# A minibinder on a bacterial WD40 repeat protein, mutation by mutation

A phenylalanine on a helix near the start of the target chain stands out at this site: in the starting model, five binder residues rest against it. The target is a WD40 repeat domain-containing protein from Draconibacterium, and the binder is a 63-residue minibinder. Every structure and every verdict here is computed; nobody has measured binding.

Target sequence: MNKIIAVILVTLTLFSYAQGDYKVKSFTTSGNHDAITILPDGKKFIAESSGSLDLWDIDSGKKVKTYTRSGSHNAIAVLPDGKRFIAESSGSLDLWDIDSGRKIRTYTKSGSHNAIAVLPDGKRFIAESSGSLDLWDIESGEKIRTYTKSGSHNAIAVLPDGKRFIAGSSGSLDLWNIE

Starting binder sequence: DNKKKITSILIVQFLSQVAQNPDMSDEEVEKRVEQFKSFLKENGLYDEDMFKQFLDILKEIRK

This is the structural model for those sequences.
């Protein structure tokens, strides 16, 4: 079912549209799509399709690179540098180099991680981990803080101030202070 | 419930986009909020309690 991708594209169309009432191109696939993220250049996106984690060019519609062909990938977040991304892969949280396709670091190999958001500083990220909301240091790989150990969080967004984040679950929406 | 999960994802993305565009007028934000509400209702994704929470957070982030 492509509902998540179609829903994300509709939301992006409402906000990224600067030049008229265009719906951006619909990507119809037969696969299950659990996560998608657009790169800061606005020209490429990373998406999961049936266990494959791939880089796509928006204008050409062509696959540029495959990072892995196995696992499930429920969350992806690109770093502000536009050169690295963090992705969930069947319980693993991994840092990837976009251009080389190499895995740089694994933060954990356990749990389920349904949401990831990178802070504007490009140095930390927040991830959901089986009900936990955790703050991680990107370069050291250390978990800095756990905000809660309960709930089921499906979405995280860090505000541009780098001081607050929003977390969404089936039952609530919460605004959190990072510090 | 998959519907509530999808709705929460959409709401967080909407809030994130508004936060990334602080120069957007309150009138434009209201217009987009009404479009979003209509979209949620048309697709069976509207949840009144979540939408109230959404509006509360939207007000907070635009202070």
């Amino acid at each position: 079912m492509n509902k998540i991708i179609a829903v994300i594209l509709v939301t992006l169309t409402l906000f990224s549209y600067a030049q008229g009432d265009y719906k951006v191109k619909s990507f119809t696939t037969s696969g299950n799509h659990d996560a998608i993220t657009i790169l800061p250049d606005g020209k490429k996106f990373i998406a999961e399709s049936s266990g494959s984690l791939d880089l796509w060019d928006i204008d050409s519609g062509k696959k540029v690179k495959t990072y892995t062909r196995s696992g499930s990938h429920n969350a992806i977040a690109v770093l502000p540098d536009g050169k690295r991304f963090i992705a969930e892969s069947s319980g693993s949280l991994d840092l990837w180099d976009i251009d080389s396709g190499r895995k740089i670091r694994t933060y954990t190999k356990s749990g389920s991680h349904n949401a990831i958001a990178v802070l504007p500083d490009g140095k930390r990220f927040i991830a959901e981990s089986s009900g936990s909301l955790d703050l991680w240091d990107i370069e050291s790989g250390e978990k800095i803080r756990t905000y809660t150990k309960s709930g089921s969080h499906n979405a995280i967004a860090v505000l541009p101030d780098g001081k607050r984040f929003i977390a969404g679950s089936s039952g609530s929406l919460d605004l959190w202070n990072i510090e | 419930d998959n519907k509530k999960k999808i709705t929460s994802i959409l709401i967080v993305q909407f809030l994130s986009q508004v936060a990334q565009n602080p120069d957007m007028s309150d009138e434009e934000v209201e217009k987009r909020v009404e479009q979003f509400k209509s979209f949620l209702k048309e697709n069976g994704l509207y949840d009144e309690d979540m939408f109230k929470q959404f509006l509360d957070i939207l007000k907070e982030i635009r202070k």

That phenylalanine is the target's Phe15. Beyond it, the site takes in the target's Tyr17, a strand around Asn154, and a stretch from Ile166 to Leu175. The binder covers it with three helices.

## Helix 1 and its neighbours

Round 1 changes three helix 1 residues. Lys4 lies on the target's Ser170, Lys5 on its Asn154 and Gln17 on its Phe15. Does Lys4→Leu/Lys5→Arg/Gln17→Ala make this binder stickier to the target?

Prediction: Yes, stickier. Leu4 and Arg5 keep their predecessors' contacts, while Ala17 has no lasting one. Ser8 now hydrogen-bonds to the target's Asn154. Arginine probably suits position 5 because it keeps lysine's positive charge on a larger group, but the three mutations are not separated. All three join the parent sequence.

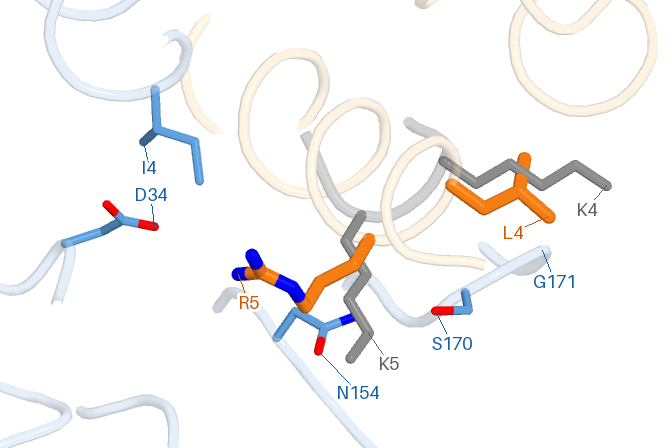
Close-up of Lys5→Arg and Lys4→Leu near the target's Asn154, Ser170 and Gly171, with the old side chains gray, the new ones orange and the target's residues blue. Each close-up shows one of several predicted models, with close polar atoms joined by dashes; the discussion ignores those that don't recur across predictions.

Round 2 touches all three helices. Phe14 in helix 1 has no steady target contact, Arg32 in helix 2 lies on the target's Phe15, and Glu60 in helix 3 lies on its Leu175. How is binding affected by Phe14→Tyr/Arg32→Met/Glu60→Tyr?

Prediction: Negatively, and by a wide margin. The model no longer settles on one way of docking, so no new contacts can be read. Losing the charges of Arg32 and Glu60 together may be part of it, though no single mutation can be blamed. The parent sequence stays as it was.

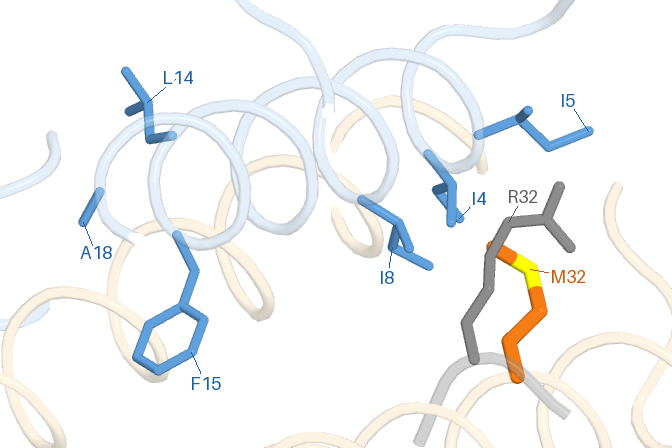
Close-up of Arg32→Met with the target's Leu14, Phe15 and Ala18.

## Around the target's Tyr17

Round 3 takes Leu10 in helix 1 and Phe39 in helix 2, neither of which holds a steady target contact. Tell me whether the Leu10→His/Phe39→Tyr variant gains or loses affinity for the target.

Prediction: It gains affinity. His10 hydrogen-bonds to the target's Tyr17 and lies against it, and Tyr39 reaches the same residue. The pose shifts, bringing Phe14 onto the target's Leu14 and Tyr17. A likely reason is that both new side chains add polar groups beside a tyrosine that can hydrogen-bond. Both mutations enter the parent sequence.

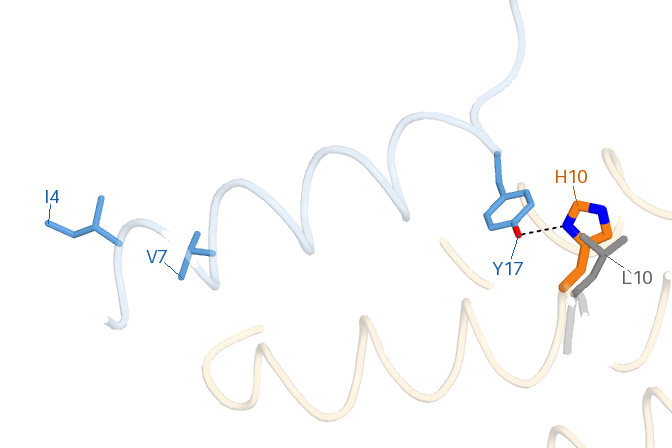
Close-up of Leu10→His near the target's Ile4, Val7 and Tyr17.

Round 4 returns to three earlier positions. Leu4 rests on the target's Ser170, Arg32 only grazes its Leu14 and Phe15, and Glu60 sits on its Leu175. Does Leu4→Tyr/Arg32→Leu/Glu60→Asp make this binder stickier to the target?

Prediction: No, far less sticky. The docking becomes uncertain, leaving no trustworthy contacts to compare. Arg32 again loses its charge, a plausible contributor, whereas aspartate keeps the charge of Glu60 on a shorter side chain. The parent sequence is unchanged.

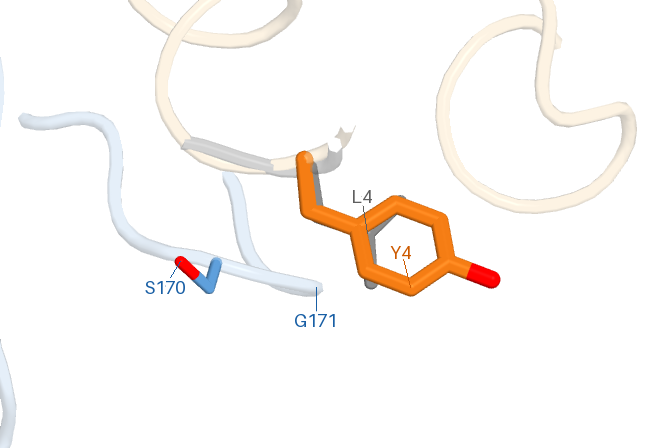
Close-up of Leu4→Tyr, laid onto the parent's pose, beside the target's Ser170 and Gly171.

Round 5 moves to Asn2 at the start of helix 1 and Asp23 in a loop. Neither steadily touches the target. How is binding affected by Asn2→Glu/Asp23→Glu?

Prediction: It isn't, really. The new glutamates make no steady contact either, which probably explains the tie. The parent sequence carries on without them.

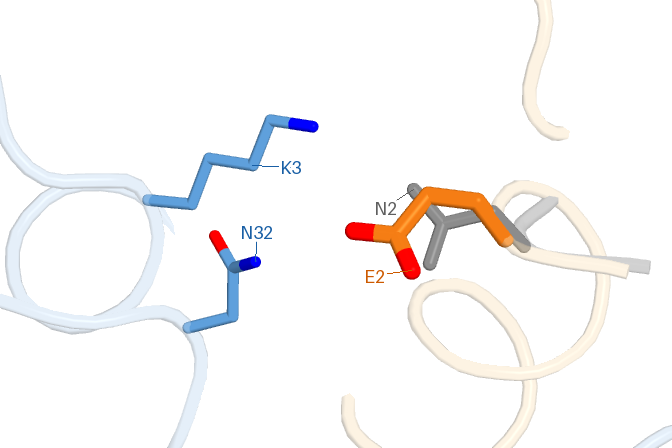
Close-up of Asn2→Glu with the target's Lys3 and Asn32.

## The strip from Gly168 to Ile166

Round 6 alters Ser8 and Leu15 in helix 1 and Asn21 in a loop. Ser8 hydrogen-bonds to the target's Asn154 and nestles on its Gly168 and Ser169; Leu15 covers its Ile166; Asn21 meets its Val10. Tell me whether the Ser8→Tyr/Leu15→Phe/Asn21→Met variant gains or loses affinity for the target.

Prediction: It loses affinity, heavily. No dependable pose emerges. Tyrosine is much larger than serine and may crowd position 8, but the other two mutations could share the cost. None is kept.

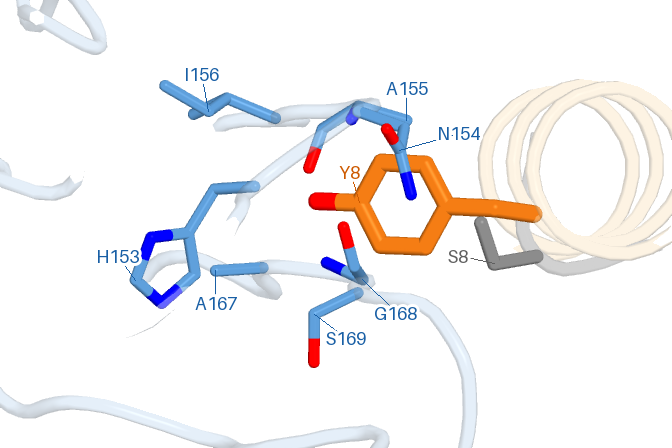
Close-up of Ser8→Tyr, laid onto the parent's pose, near the target's Asn154, Gly168 and Ser169.

Round 7 revisits Leu15, still on the target's Ile166, along with Phe36 in helix 2, on its Tyr17, and Phe54 in helix 3, which just reaches its Leu173. Does Leu15→Glu/Phe36→Val/Phe54→Glu make this binder stickier to the target?

Prediction: No, much less sticky. The model loses confidence in how the two proteins meet. Glutamate at 15 would set a negative charge against a greasy isoleucine, a likely penalty, though one of three changes. The parent sequence stands.

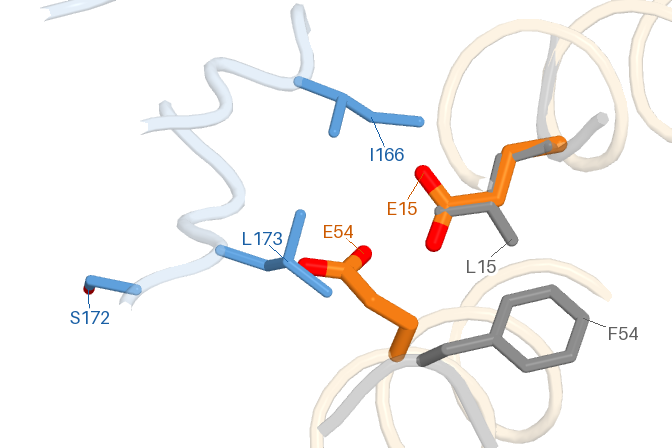
Close-up of Leu15→Glu and Phe54→Glu, laid onto the parent's pose, with the target's Ile166, Ser172 and Leu173.

## Back to the target's first helix

Round 8 changes two helix 1 residues. Gln13 lightly meets the target's Thr13 and Tyr17, while Phe14 lies on its Leu14 and Tyr17. How is binding affected by Gln13→Ile/Phe14→Trp?

Prediction: Negatively. Trp14 keeps only a faint touch on the target's Leu14, Ile13 drifts to its Val7 and Thr11, and the pose shifts. His10 loses its contacts with the target's Tyr17. The bulkier tryptophan may not fit where phenylalanine did, but Ile13 came with it. The parent sequence keeps Gln13 and Phe14.

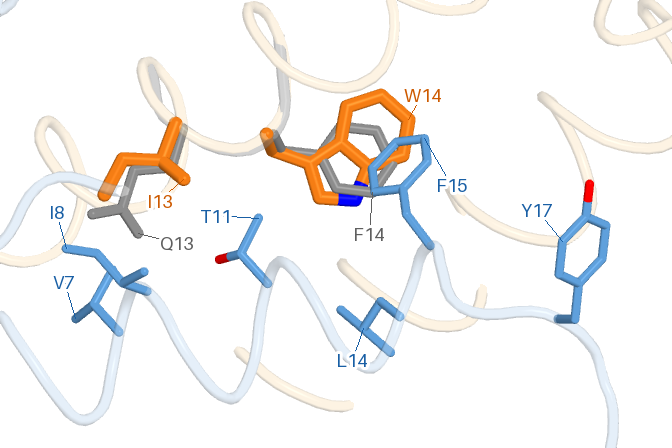
Close-up of Phe14→Trp and Gln13→Ile near the target's Val7, Thr11, Leu14 and Tyr17.

Round 9 pairs Gln13, with its light touch on the target's Thr13 and Tyr17, with Phe36, which lies on that same Tyr17. Tell me whether the Gln13→Thr/Phe36→Ile variant gains or loses affinity for the target.

Prediction: It loses a great deal of affinity. The docked arrangement is too uncertain to read. Isoleucine lacks the aromatic ring that Phe36 lays on the target's tyrosine, which may matter, yet Thr13 could also contribute. Neither mutation is adopted.

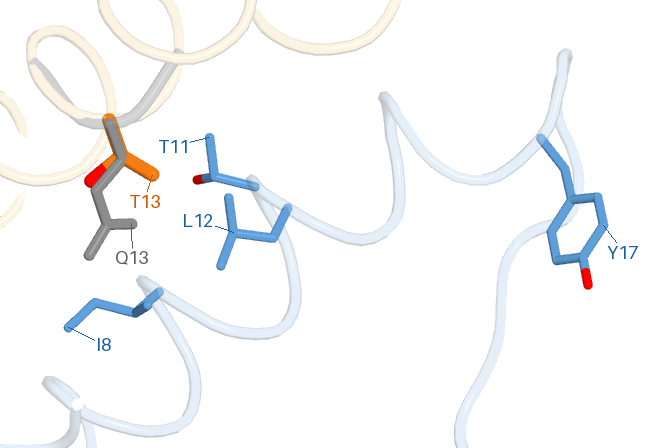
Close-up of Gln13→Thr with the target's Ile8, Thr11, Leu12 and Tyr17.

Round 10 takes Ala17 in helix 1, which meets the target's Val10, Thr13 and Leu14, and Met24 in a loop, which meets its Leu14. Does Ala17→Ser/Met24→Leu make this binder stickier to the target?

Prediction: No, about equally sticky. Ser17 and Leu24 both lack steady contacts, and His10 and Phe14 let go of the target's Tyr17. The contacts alone would suggest a loss, so they don't explain the tie. The parent sequence remains.

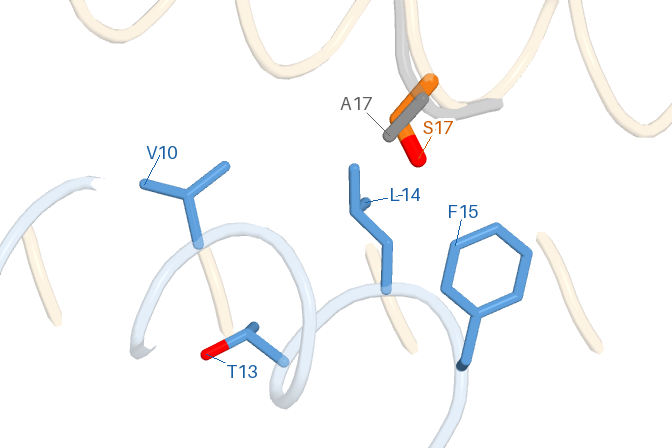
Close-up of Ala17→Ser near the target's Val10, Thr13 and Leu14.

## The strand side, from Asn154 to Leu173

Round 11 changes Ser8, bonded to the target's Asn154 and set on its Gly168 and Ser169; Ile9, also on Asn154; and Glu60, on Leu175. How is binding affected by Ser8→Met/Ile9→Gly/Glu60→Leu?

Prediction: Very negatively. No reliable docking survives. Glycine has no side chain with which to cover the target's Asn154, one probable weakness among three untangled changes. The parent sequence holds.

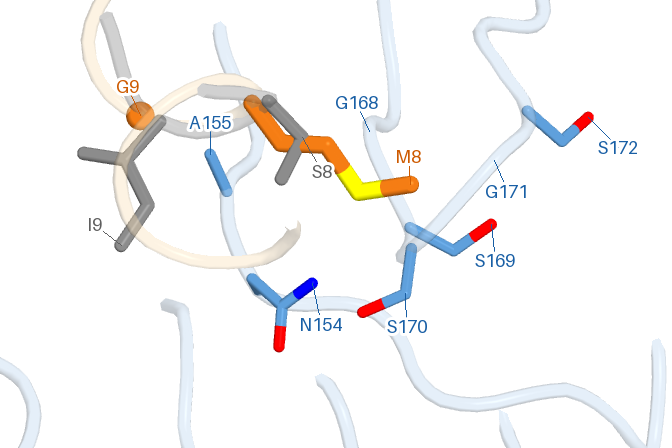
Close-up of Ser8→Met and Ile9→Gly, laid onto the parent's pose, with the target's Asn154, Gly168 and Ser169.

Round 12 works on Val12 in helix 1, which lies along the target's Ala155, Ile156 and Ala157; Met24, on its Leu14; and Tyr39, on its Tyr17. Tell me whether the Val12→Ile/Met24→Ile/Tyr39→Phe variant gains or loses affinity for the target.

Prediction: It loses affinity, by a large amount. Once more the pose cannot be trusted. Phe39 gives up the hydroxyl gained in round 3, a possible factor, but the round cannot single it out. Nothing carries forward.

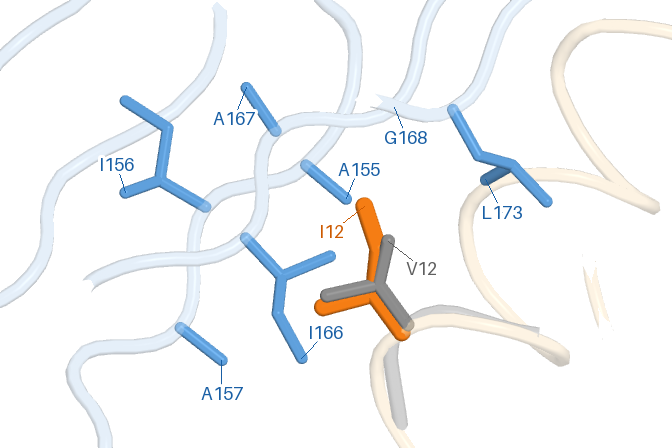
Close-up of Val12→Ile, laid onto the parent's pose, with the target's Ala155, Ile156 and Ala157.

Round 13 changes Asp1, which brushes the target's Ser170, and Ile11 in helix 1, which lies on its Leu173. Does Asp1→Ser/Ile11→Leu make this binder stickier to the target?

Prediction: Yes, stickier. Both new residues keep the old contacts. Val12 gains the target's Ile166, while Gln53 stops lying on its Leu173. Leucine is as greasy and as large as isoleucine, so the match at 11 is preserved, but the contacts don't clearly explain the gain. Both mutations join the parent sequence.

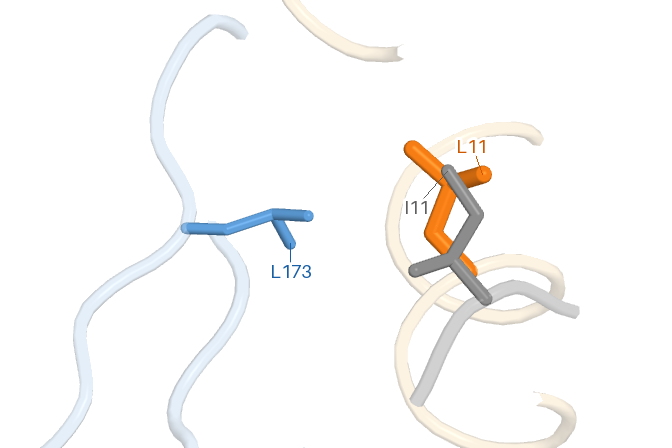
Close-up of Ile11→Leu against the target's Leu173.

## Arg5, Arg32 and the edge at Leu159

Round 14 tests Arg5, on the target's Asn154, and Arg32, whose side chain hydrogen-bonds to the backbone of the target's Leu14 and lies on Leu14 and Tyr17. How is binding affected by Arg5→Tyr/Arg32→Ala?

Prediction: Negatively. Tyr5 still covers the target's Asn154, and its backbone hydrogen-bonds to Ser170. Ala32 touches nothing steadily, probably because it is too short and cannot replace arginine's hydrogen bond. Both arginines stay in the parent sequence.

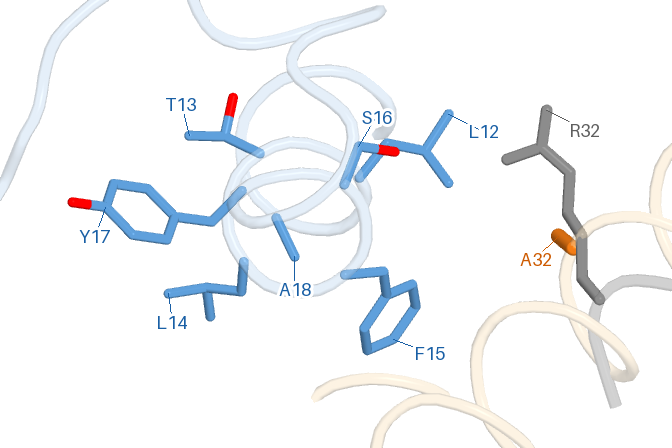
Close-up of Arg32→Ala with the target's Leu14, Phe15 and Tyr17.

Round 15 pairs Asn21 in a loop, without steady contact, with Ile61 in helix 3, which grazes the target's Leu159. Tell me whether the Asn21→Val/Ile61→Leu variant gains or loses affinity for the target.

Prediction: It loses affinity. Leu61 also grazes the target's Arg164 and Ile166, but Ile57 lets go of that Ile166. This trade may cost more than it brings, though Val21 is not ruled out. The parent sequence is kept.

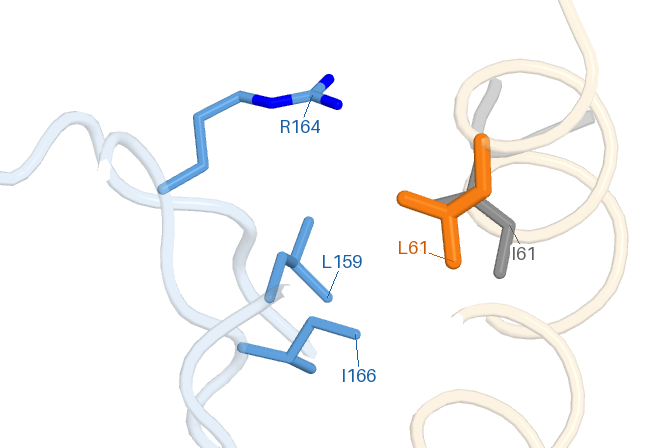
Close-up of Ile61→Leu near the target's Leu159, Arg164 and Ile166.

The best design is therefore the parent sequence left by round 13, predicted to bind far better than the start.

Final binder sequence: SNKLRITSIHLVQFLSAVAQNPDMSDEEVEKRVEQFKSYLKENGLYDEDMFKQFLDILKEIRK

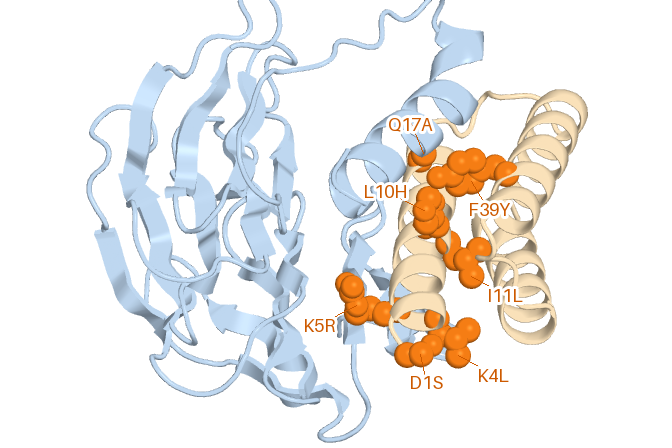
The whole final complex, with the target pale blue, the binder pale orange and the side chains that differ from the start as orange spheres.

## What this target wants from a binder

The predictions favor a helix 1 with a small serine at 8, facing the target's Asn154, Gly168 and Ser169, and greasy side chains at 9, 11, 12 and 15 along its strands. Larger residues at 8, and phenylalanine or glutamate at 15, appear only in variants that fare far worse, always with other changes. Arginine at 5 is favored over tyrosine, with the same caution.

Near the target's Leu14 and Tyr17, arginine at 32 has the most consistent support: methionine, leucine and alanine all accompany losses. Phenylalanine at 14 and 36 looks worth keeping. Histidine at 10 and tyrosine at 39 arrive together in a gain, but His10's contact can vanish without a predicted cost.

In helix 3, glutamate at 60 is the safer choice by the target's Leu175, although its replacements were never tested alone. Met50, Gln53 and Ile57 also carry contacts in the final model, but no round changes them, so their importance remains open.